# Reading the interface of a minibinder and a CRISPR-associated protein

The surface the binder covers is a patchwork of helix, strands and loops, where nonpolar side chains lie among charged ones. It belongs to a CRISPR-associated protein from the Bacteroidota/Chlorobiota group, of which this sequence may be a single domain.

Target: MLLNFSNHPSASWPENQIKIAQQWGVIQDLPFPPIDPTADEQEIDMLAQQYLSQILEINPNAVHVMGELTFSFKLIELLKSHGVTCIASTTSRNTQEMSDGTKVSKFEFVQFRSY

The binder is a helical miniprotein of 72 residues.

Starting design: QSPDEEFEEYLDQLYNIYVNREGLDPEKVREFLSILRSEREWLKERGIPEDLIDYYFYDPDNMAQYVKVFFQ

Modelled complex:
Amino acid sequence: MLLNFSNHPSASWPENQIKIAQQWGVIQDLPFPPIDPTADEQEIDMLAQQYLSQILEINPNAVHVMGELTFSFKLIELLKSHGVTCIASTTSRNTQEMSDGTKVSKFEFVQFRSY
Amino acid sequence: QSPDEEFEEYLDQLYNIYVNREGLDPEKVREFLSILRSEREWLKERGIPEDLIDYYFYDPDNMAQYVKVFFQ
Repeated sequence: MLLNFSNHPSASWPENQIKIAQQWGVIQDLPFPPIDPTADEQEIDMLAQQYLSQILEINPNAVHVMGELTFSFKLIELLKSHGVTCIASTTSRNTQEMSDGTKVSKFEFVQFRSY
Repeated sequence: QSPDEEFEEYLDQLYNIYVNREGLDPEKVREFLSILRSEREWLKERGIPEDLIDYYFYDPDNMAQYVKVFFQ
């Protein structure tokens, strides 16, 4: 089983991403928590321990991690120390200017890469 | 345009959206943007790949979530 730990539900993934991801088995979603930008390092460490325990109980073949990076890297370090494979999606960025003059980036899946 | 110049231009865009279009407190918005600058420097110092940093800051869904937490 691949645990998708992100806020991009696997039902919304393009077909090629789903097909490649199935090499780890069934895809199961775990929503990525909102990370308070004012949280201190001790608060982030505690949250990482909480998610470590939850993910180890789920016992996935791999965890796809895409979200707030300071929390993510603490959690990934913990997961890897417990022998859990952690992967990310690589993307190509395309920036478009909207009619109101704002620029919005769109990310297209390219491949999975190990942490 | 350098990646640092692109990031500052993006922060200027966020300021305009949140202050002028959404009416959020300018002082709180400046505090939020200052936090984003510090976090980006932290990530760069740790050697985080640029494409992951770009995804984190420029993905609209990730940014919307960050704003929601900070301004609640």

Every structure and outcome here is a computational prediction, and none comes from an assay. Each variant carries mutations in the binder and is compared with its parent, the best design so far. Only an improvement replaces the parent.

## Positions along the binder's helices

Glu6Leu replaces an acid in helix 1 with a nonpolar side chain. The starting design has no reliable placement on the target, so Glu6 has no contacts to read. The mutation weakens predicted affinity, and the variant's placement is also uncertain, leaving the loss unexplained.

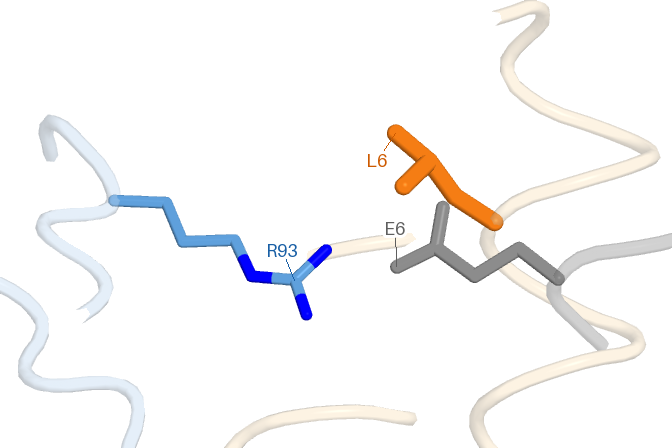
Glu6Leu near target Arg93, with the old side chain in gray, the new one in orange and the target in blue. The close-ups each come from a single predicted structure, whose polar contacts are dashed; the text follows the consensus of the predictions, so the two can differ.

Arg46Lys exchanges one positive side chain for another in helix 2, where the arginine's contacts are unknown. The computed verdict is inconsequential. Lys46 makes no persistent contact with the target, and conserving the charge may be why so little changes.

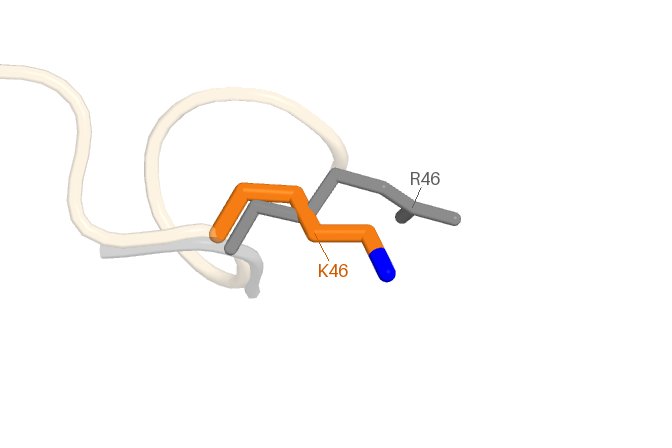
Arg46Lys, with no target residue near enough to draw.

Gln13Tyr, Glu39Thr and Asp54Trp alter helices 1, 2 and 3, again at residues with no assignable partners. Swap them in and the design is expected to bind much like its parent. It remains unplaced, and the separate effects cannot be read.

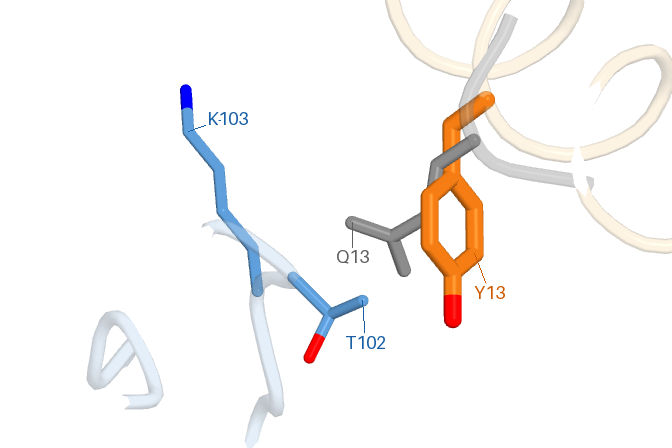
Gln13Tyr beside target Thr102 and Lys103.

Glu6Ile puts a β-branched side chain in place of the helix 1 glutamate, whose partners are still undefined. Predicted affinity falls, and no clear docking emerges. Since leucine and isoleucine both lose ground, this position may prefer a charged or polar residue.

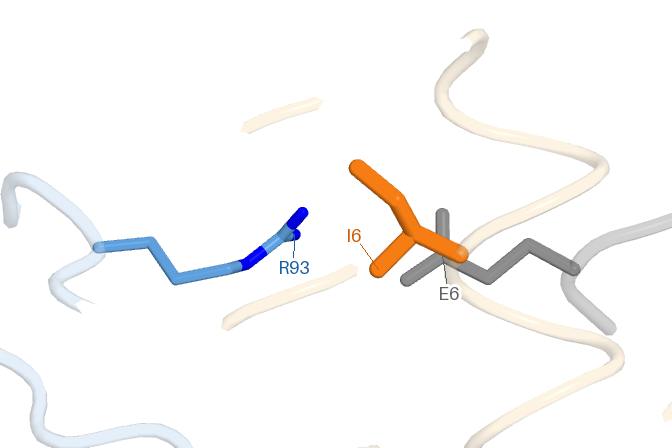
Glu6Ile near target Arg93.

## Helix 3 and its surroundings

Arg46Lys, Tyr55Gln and Tyr56Trp combine the helix 2 exchange with changes to adjacent tyrosines in helix 3. None of the old residues has defined contacts. The computed verdict is strongly beneficial, and this variant becomes the parent.

The binder now takes a definite position. Its Trp56 lies against target Gly67, Glu68 and Leu69. Its Gln55 hydrogen-bonds to the backbone of target Ser89 and to Thr91, and rests against Thr91 and Phe107. Binder Lys46 has no lasting contact. Glycine leaves the target's backbone accessible, which may suit a broad indole ring, but this variant alone cannot divide the credit.

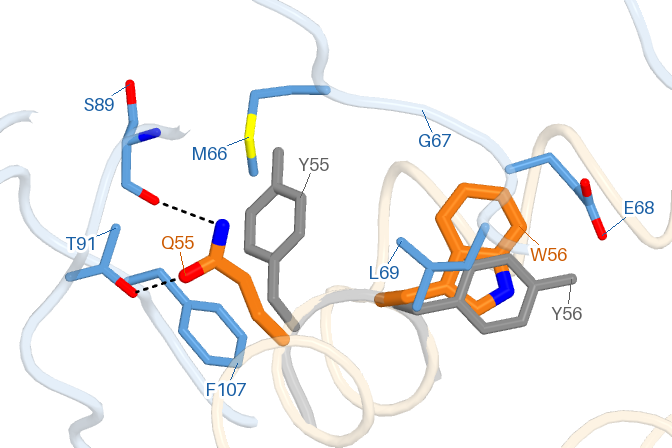
Tyr55Gln and Tyr56Trp among target Met66, Gly67, Glu68, Leu69, Ser89, Thr91 and Phe107.

Trp56Met replaces the ring covering target Gly67, Glu68 and Leu69 with a flexible chain. The result is predicted to be a much weaker binder, and it loses its defined placement. Methionine is also hydrophobic, so the site probably needs the breadth and rigidity of tryptophan.

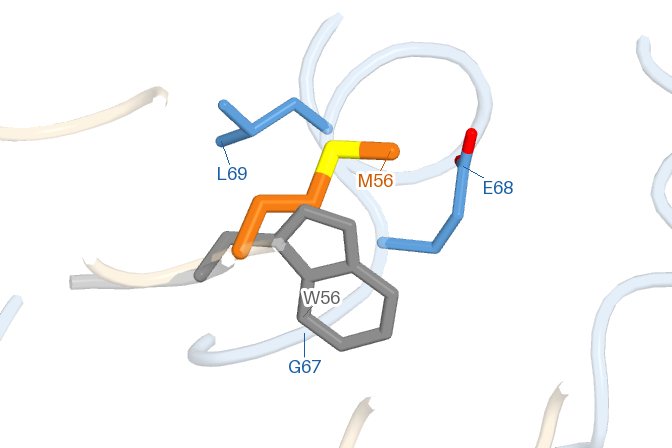
Trp56Met against target Gly67, Glu68 and Leu69.

Val29Ala trims a helix 2 residue that has no consistent contact with the target. It greatly improves predicted affinity and is carried forward. Ala29 makes no steady contact either, but binder Phe32 now meets target Pro37, while binder Gln55 loses its hydrogen bond to target Thr91. The effect seems indirect: a smaller side chain may let the helices settle into a better fit.

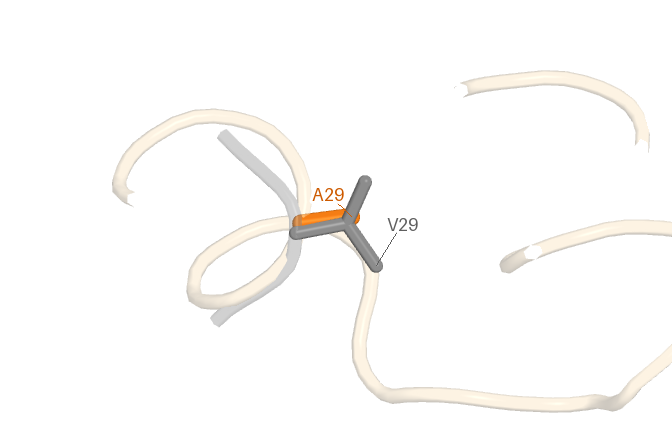
Val29Ala, with no target residue close enough to show.

Asp54Phe puts an aromatic ring in helix 3, where the aspartate only grazes target Arg93 and Phe107. The computed verdict is strongly detrimental, with no dependable docking left. Such light contacts hardly explain the loss. The ring may crowd the interface, or the negative charge may be useful near the arginine.

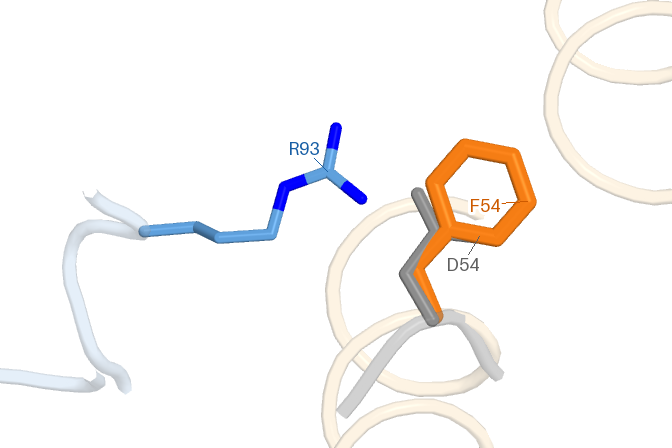
Asp54Phe near target Arg93.

Leu52Asn makes a polar residue of the helix 3 leucine that rests on target Tyr115. Swap it in and the design is expected to bind far more weakly, with its position now uncertain. An amide is costly to bury without hydrogen-bond partners, so it probably cannot stand in for this nonpolar contact.

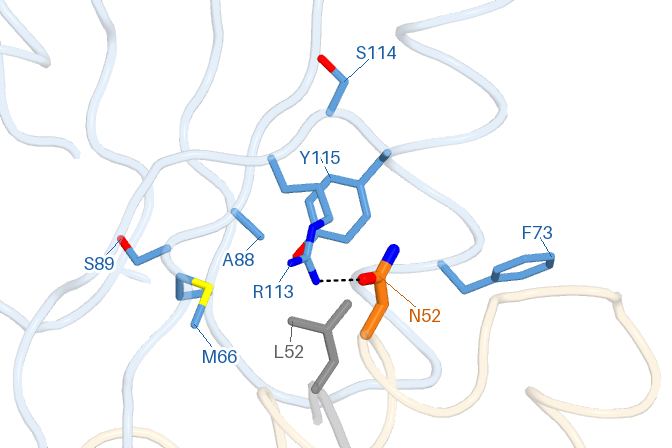
Leu52Asn among target residues including Met66, Phe73, Ala88, Arg113 and Tyr115.

Asp59Ser shortens and neutralizes a loop residue after helix 3 that touches target Phe107. Predicted affinity drops sharply, and the complex is no longer well defined. Aspartates often stabilize turns and helix ends, so the loop's shape may suffer along with the contact.

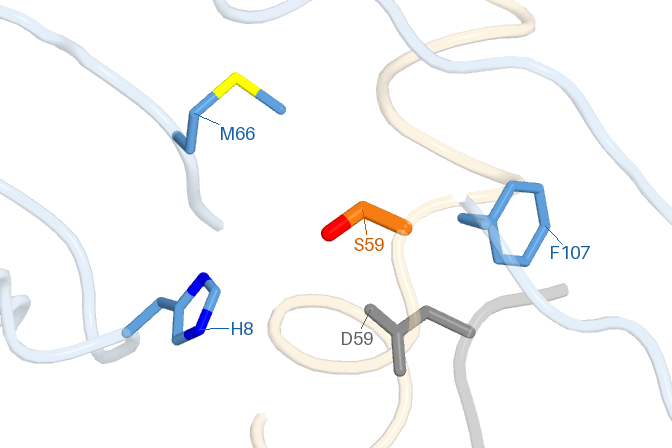
Asp59Ser near target His8, Met66 and Phe107.

## Around target Arg93, Phe73 and Phe107

Glu6Lys, Ile17Val and Asp54Asn come together. In the parent, Glu6 forms a salt bridge with target Arg93, Ile17 has no stable target contact, and Asp54 brushes target Arg93 and Phe107. The computed verdict is strongly detrimental, and the variant cannot be placed reliably. Reversing one charge and removing another near an arginine is a plausible cause, though no mutation is isolated.

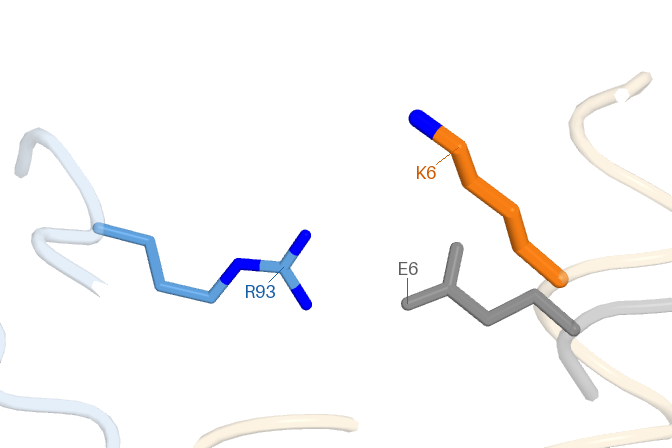
Glu6Lys near target Arg93.

Ile48Leu moves a branch point in the loop between helices 2 and 3, where isoleucine touches target Phe73. With this swap the design is predicted to be a stronger binder, and it becomes the parent.

Leu48 reaches target Leu69 as well as Phe73. Nearby, binder Trp42 gains contact with target Phe73 and Lys74, and binder Leu43 with target Thr70. Leucine and isoleucine have essentially the same volume, so shape is the likely reason: the new side chain may let helix 2 sit closer to the target helix.

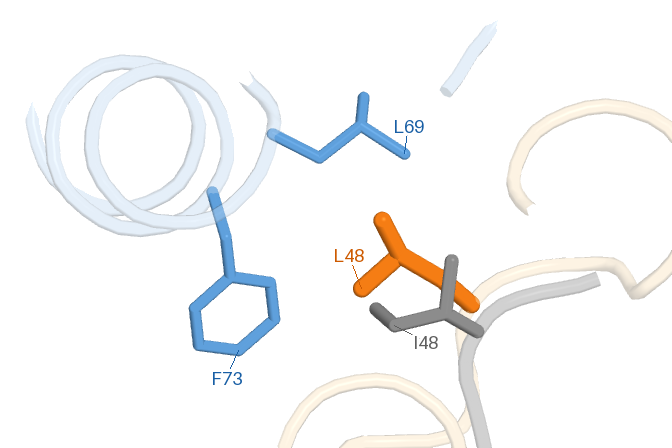
Ile48Leu against target Leu69 and Phe73.

Lys46Pro, Leu52Phe and Tyr58Gln all alter contact residues. The lysine now leans on target Phe73, the leucine on Ala88 and Tyr115, and the tyrosine on Arg93 and Phe107. Together the mutations greatly weaken predicted affinity and leave no clear binding mode. Proline could distort helix 2, phenylalanine could overfill its site, and glutamine gives up an aromatic face. Any of these might be responsible.

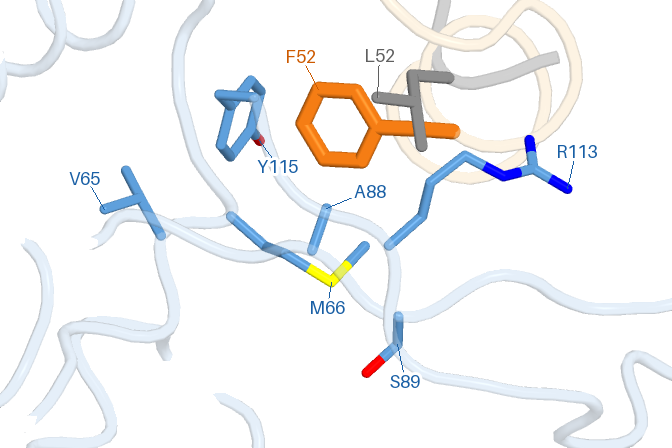
Leu52Phe among target Val65, Met66, Ala88, Ser89, Arg113 and Tyr115.

Gln55Tyr restores the starting residue where glutamine hydrogen-bonds to the target's Ser89 backbone and, in this parent, to Thr91, while touching Thr91 and Phe107. The computed verdict is inconsequential, so Gln55 stays.

Tyr55 hydrogen-bonds to target His8 and lies against Met66 and Phe107. Binder Pro49 picks up target Arg113, and binder Leu52 trades target Ala88 for Met66 and Leu69. One set of contacts apparently compensates for the other. Together with Trp56Met, this suggests that Tyr56Trp supplies much of the gain in the triple mutation that introduces it.

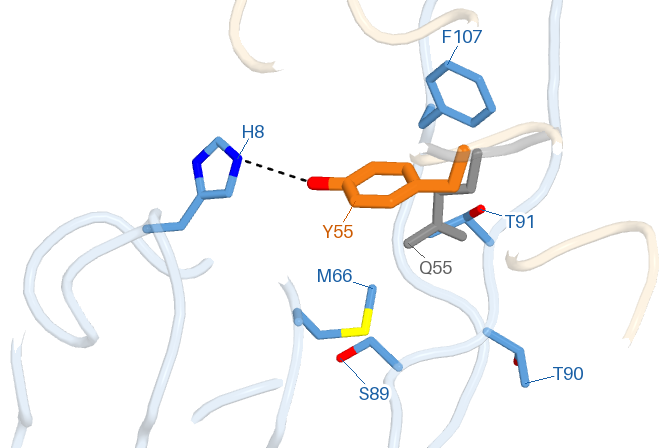
Gln55Tyr among target His8, Met66, Ser89, Thr90, Thr91 and Phe107.

## The rim of the interface

Arg21Glu, Lys46Met and Asp51Tyr each change a charged residue. Binder Arg21 forms a salt bridge with target Asp100, binder Lys46 rests on target Phe73, and binder Asp51 pairs with target Arg113. Swap them in and the design is expected to be a far weaker binder, without a settled orientation. Losing the salt bridges and setting an acid opposite Asp100 could explain this, although the methionine may also contribute.

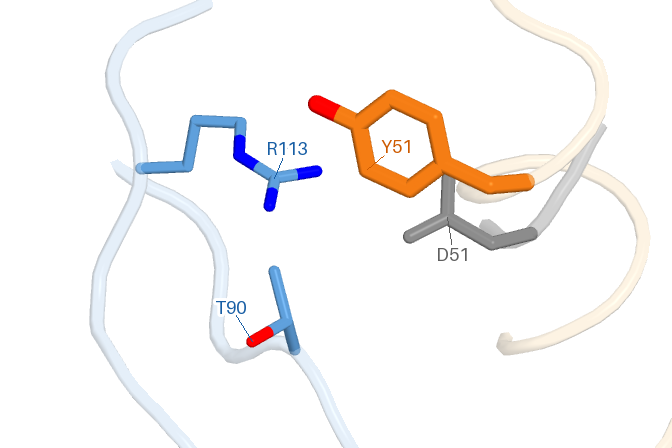
Asp51Tyr near target Thr90 and Arg113.

Ile35Thr, Leu52Met and Tyr66His span helices 2, 3 and 4. The isoleucine touches target Pro37, the leucine Ala88 and Tyr115, and the tyrosine Pro37 and Glu68. Predicted affinity falls steeply, and no trustworthy arrangement remains. Smaller, more polar residues may cover the target proline poorly, but their effect cannot be separated from that of Leu52Met.

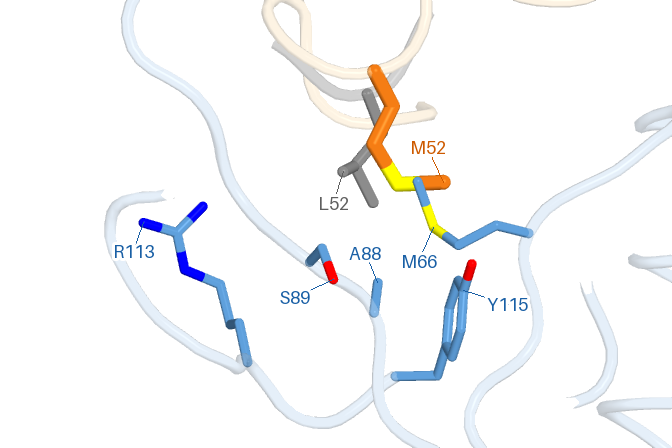
Leu52Met among target Met66, Ala88, Ser89, Arg113 and Tyr115.

Arg21Lys changes the helix 1 side chain that pairs with target Asp100. The computed verdict is neutral, and the parent keeps its arginine. Lys21 forms the same salt bridge, which suggests that positive charge matters more here than the group carrying it.

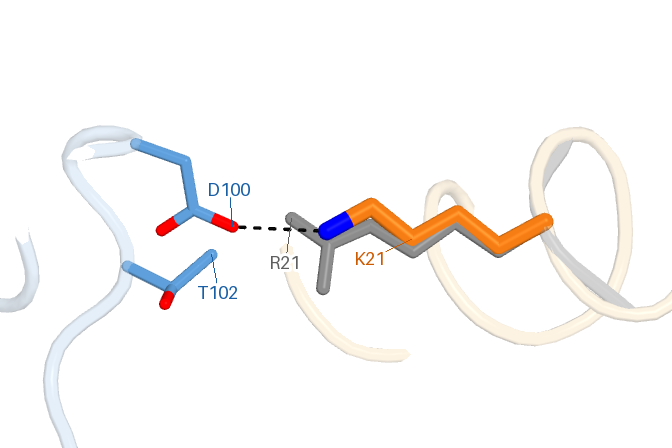
Arg21Lys near target Asp100 and Thr102.

Lys46Ile puts a branched hydrocarbon in place of the lysine lying against target Phe73. The design ends up a much weaker binder in the prediction, with no firm placement. A nonpolar partner evidently does not make every nonpolar substitution useful. Lysine and arginine both offer a long, flexible stem and a charged tip, and isoleucine may lack the reach or fit the helix end poorly.

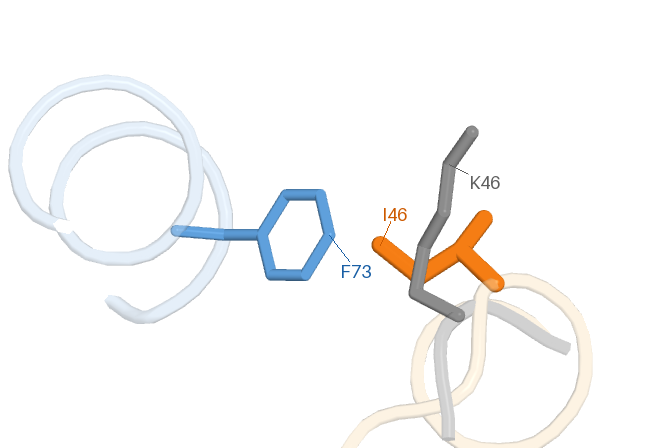
Lys46Ile beside target Phe73.

## The interface as a whole

The best design is the Ile48Leu variant, which also carries Val29Ala, Arg46Lys, Tyr55Gln and Tyr56Trp. It is predicted to bind far better than the starting design, with a confidently modelled interface.

Final design: QSPDEEFEEYLDQLYNIYVNREGLDPEKAREFLSILRSEREWLKEKGLPEDLIDQWFYDPDNMAQYVKVFFQ

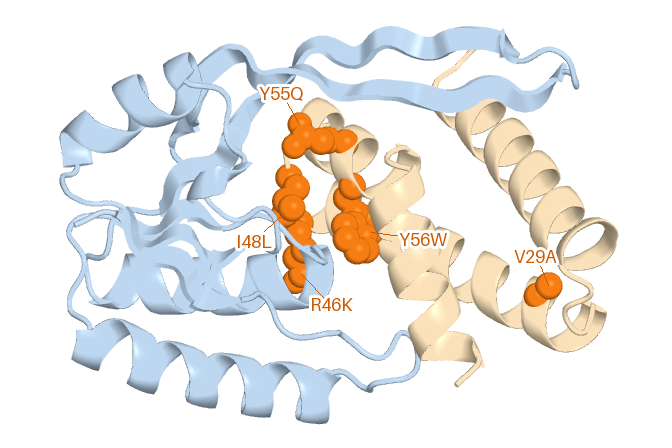
The final complex, with the target in pale blue, the binder in pale orange and side chains that differ from the start as orange spheres.

The predictions favor a nonpolar center with closely matched shapes. Binder position 56 calls for a broad ring, with tryptophan over target Gly67, Glu68 and Leu69. Leucine is favored at binder position 52, against target Ala88 and Tyr115, and at position 48, against target Leu69 and Phe73. Binder Trp42, Leu43 and the long Lys46 extend this cover along the target helix. Binder position 55 accepts glutamine or tyrosine, each combining hydrogen bonding with contact to target Phe107.

Farther out, binder Phe32, Ile35, Tyr66, Val69 and Phe70 gather around target Pro37, though none is tested alone. The modelled charges are mostly complementary: binder Glu6 and Asp51 face target Arg93 and Arg113, and either arginine or lysine at binder position 21 meets target Asp100. The predictions also favor keeping binder Asp54 and Asp59, and a small alanine at position 29, away from direct contact.

In the binder, they disfavor a flexible chain in place of Trp56, a polar amide at 52, isoleucine at 46, phenylalanine at 54, serine at 59 and aliphatic residues at 6. Charge reversals at the salt bridges also look unfavorable, although they are seen only alongside other mutations.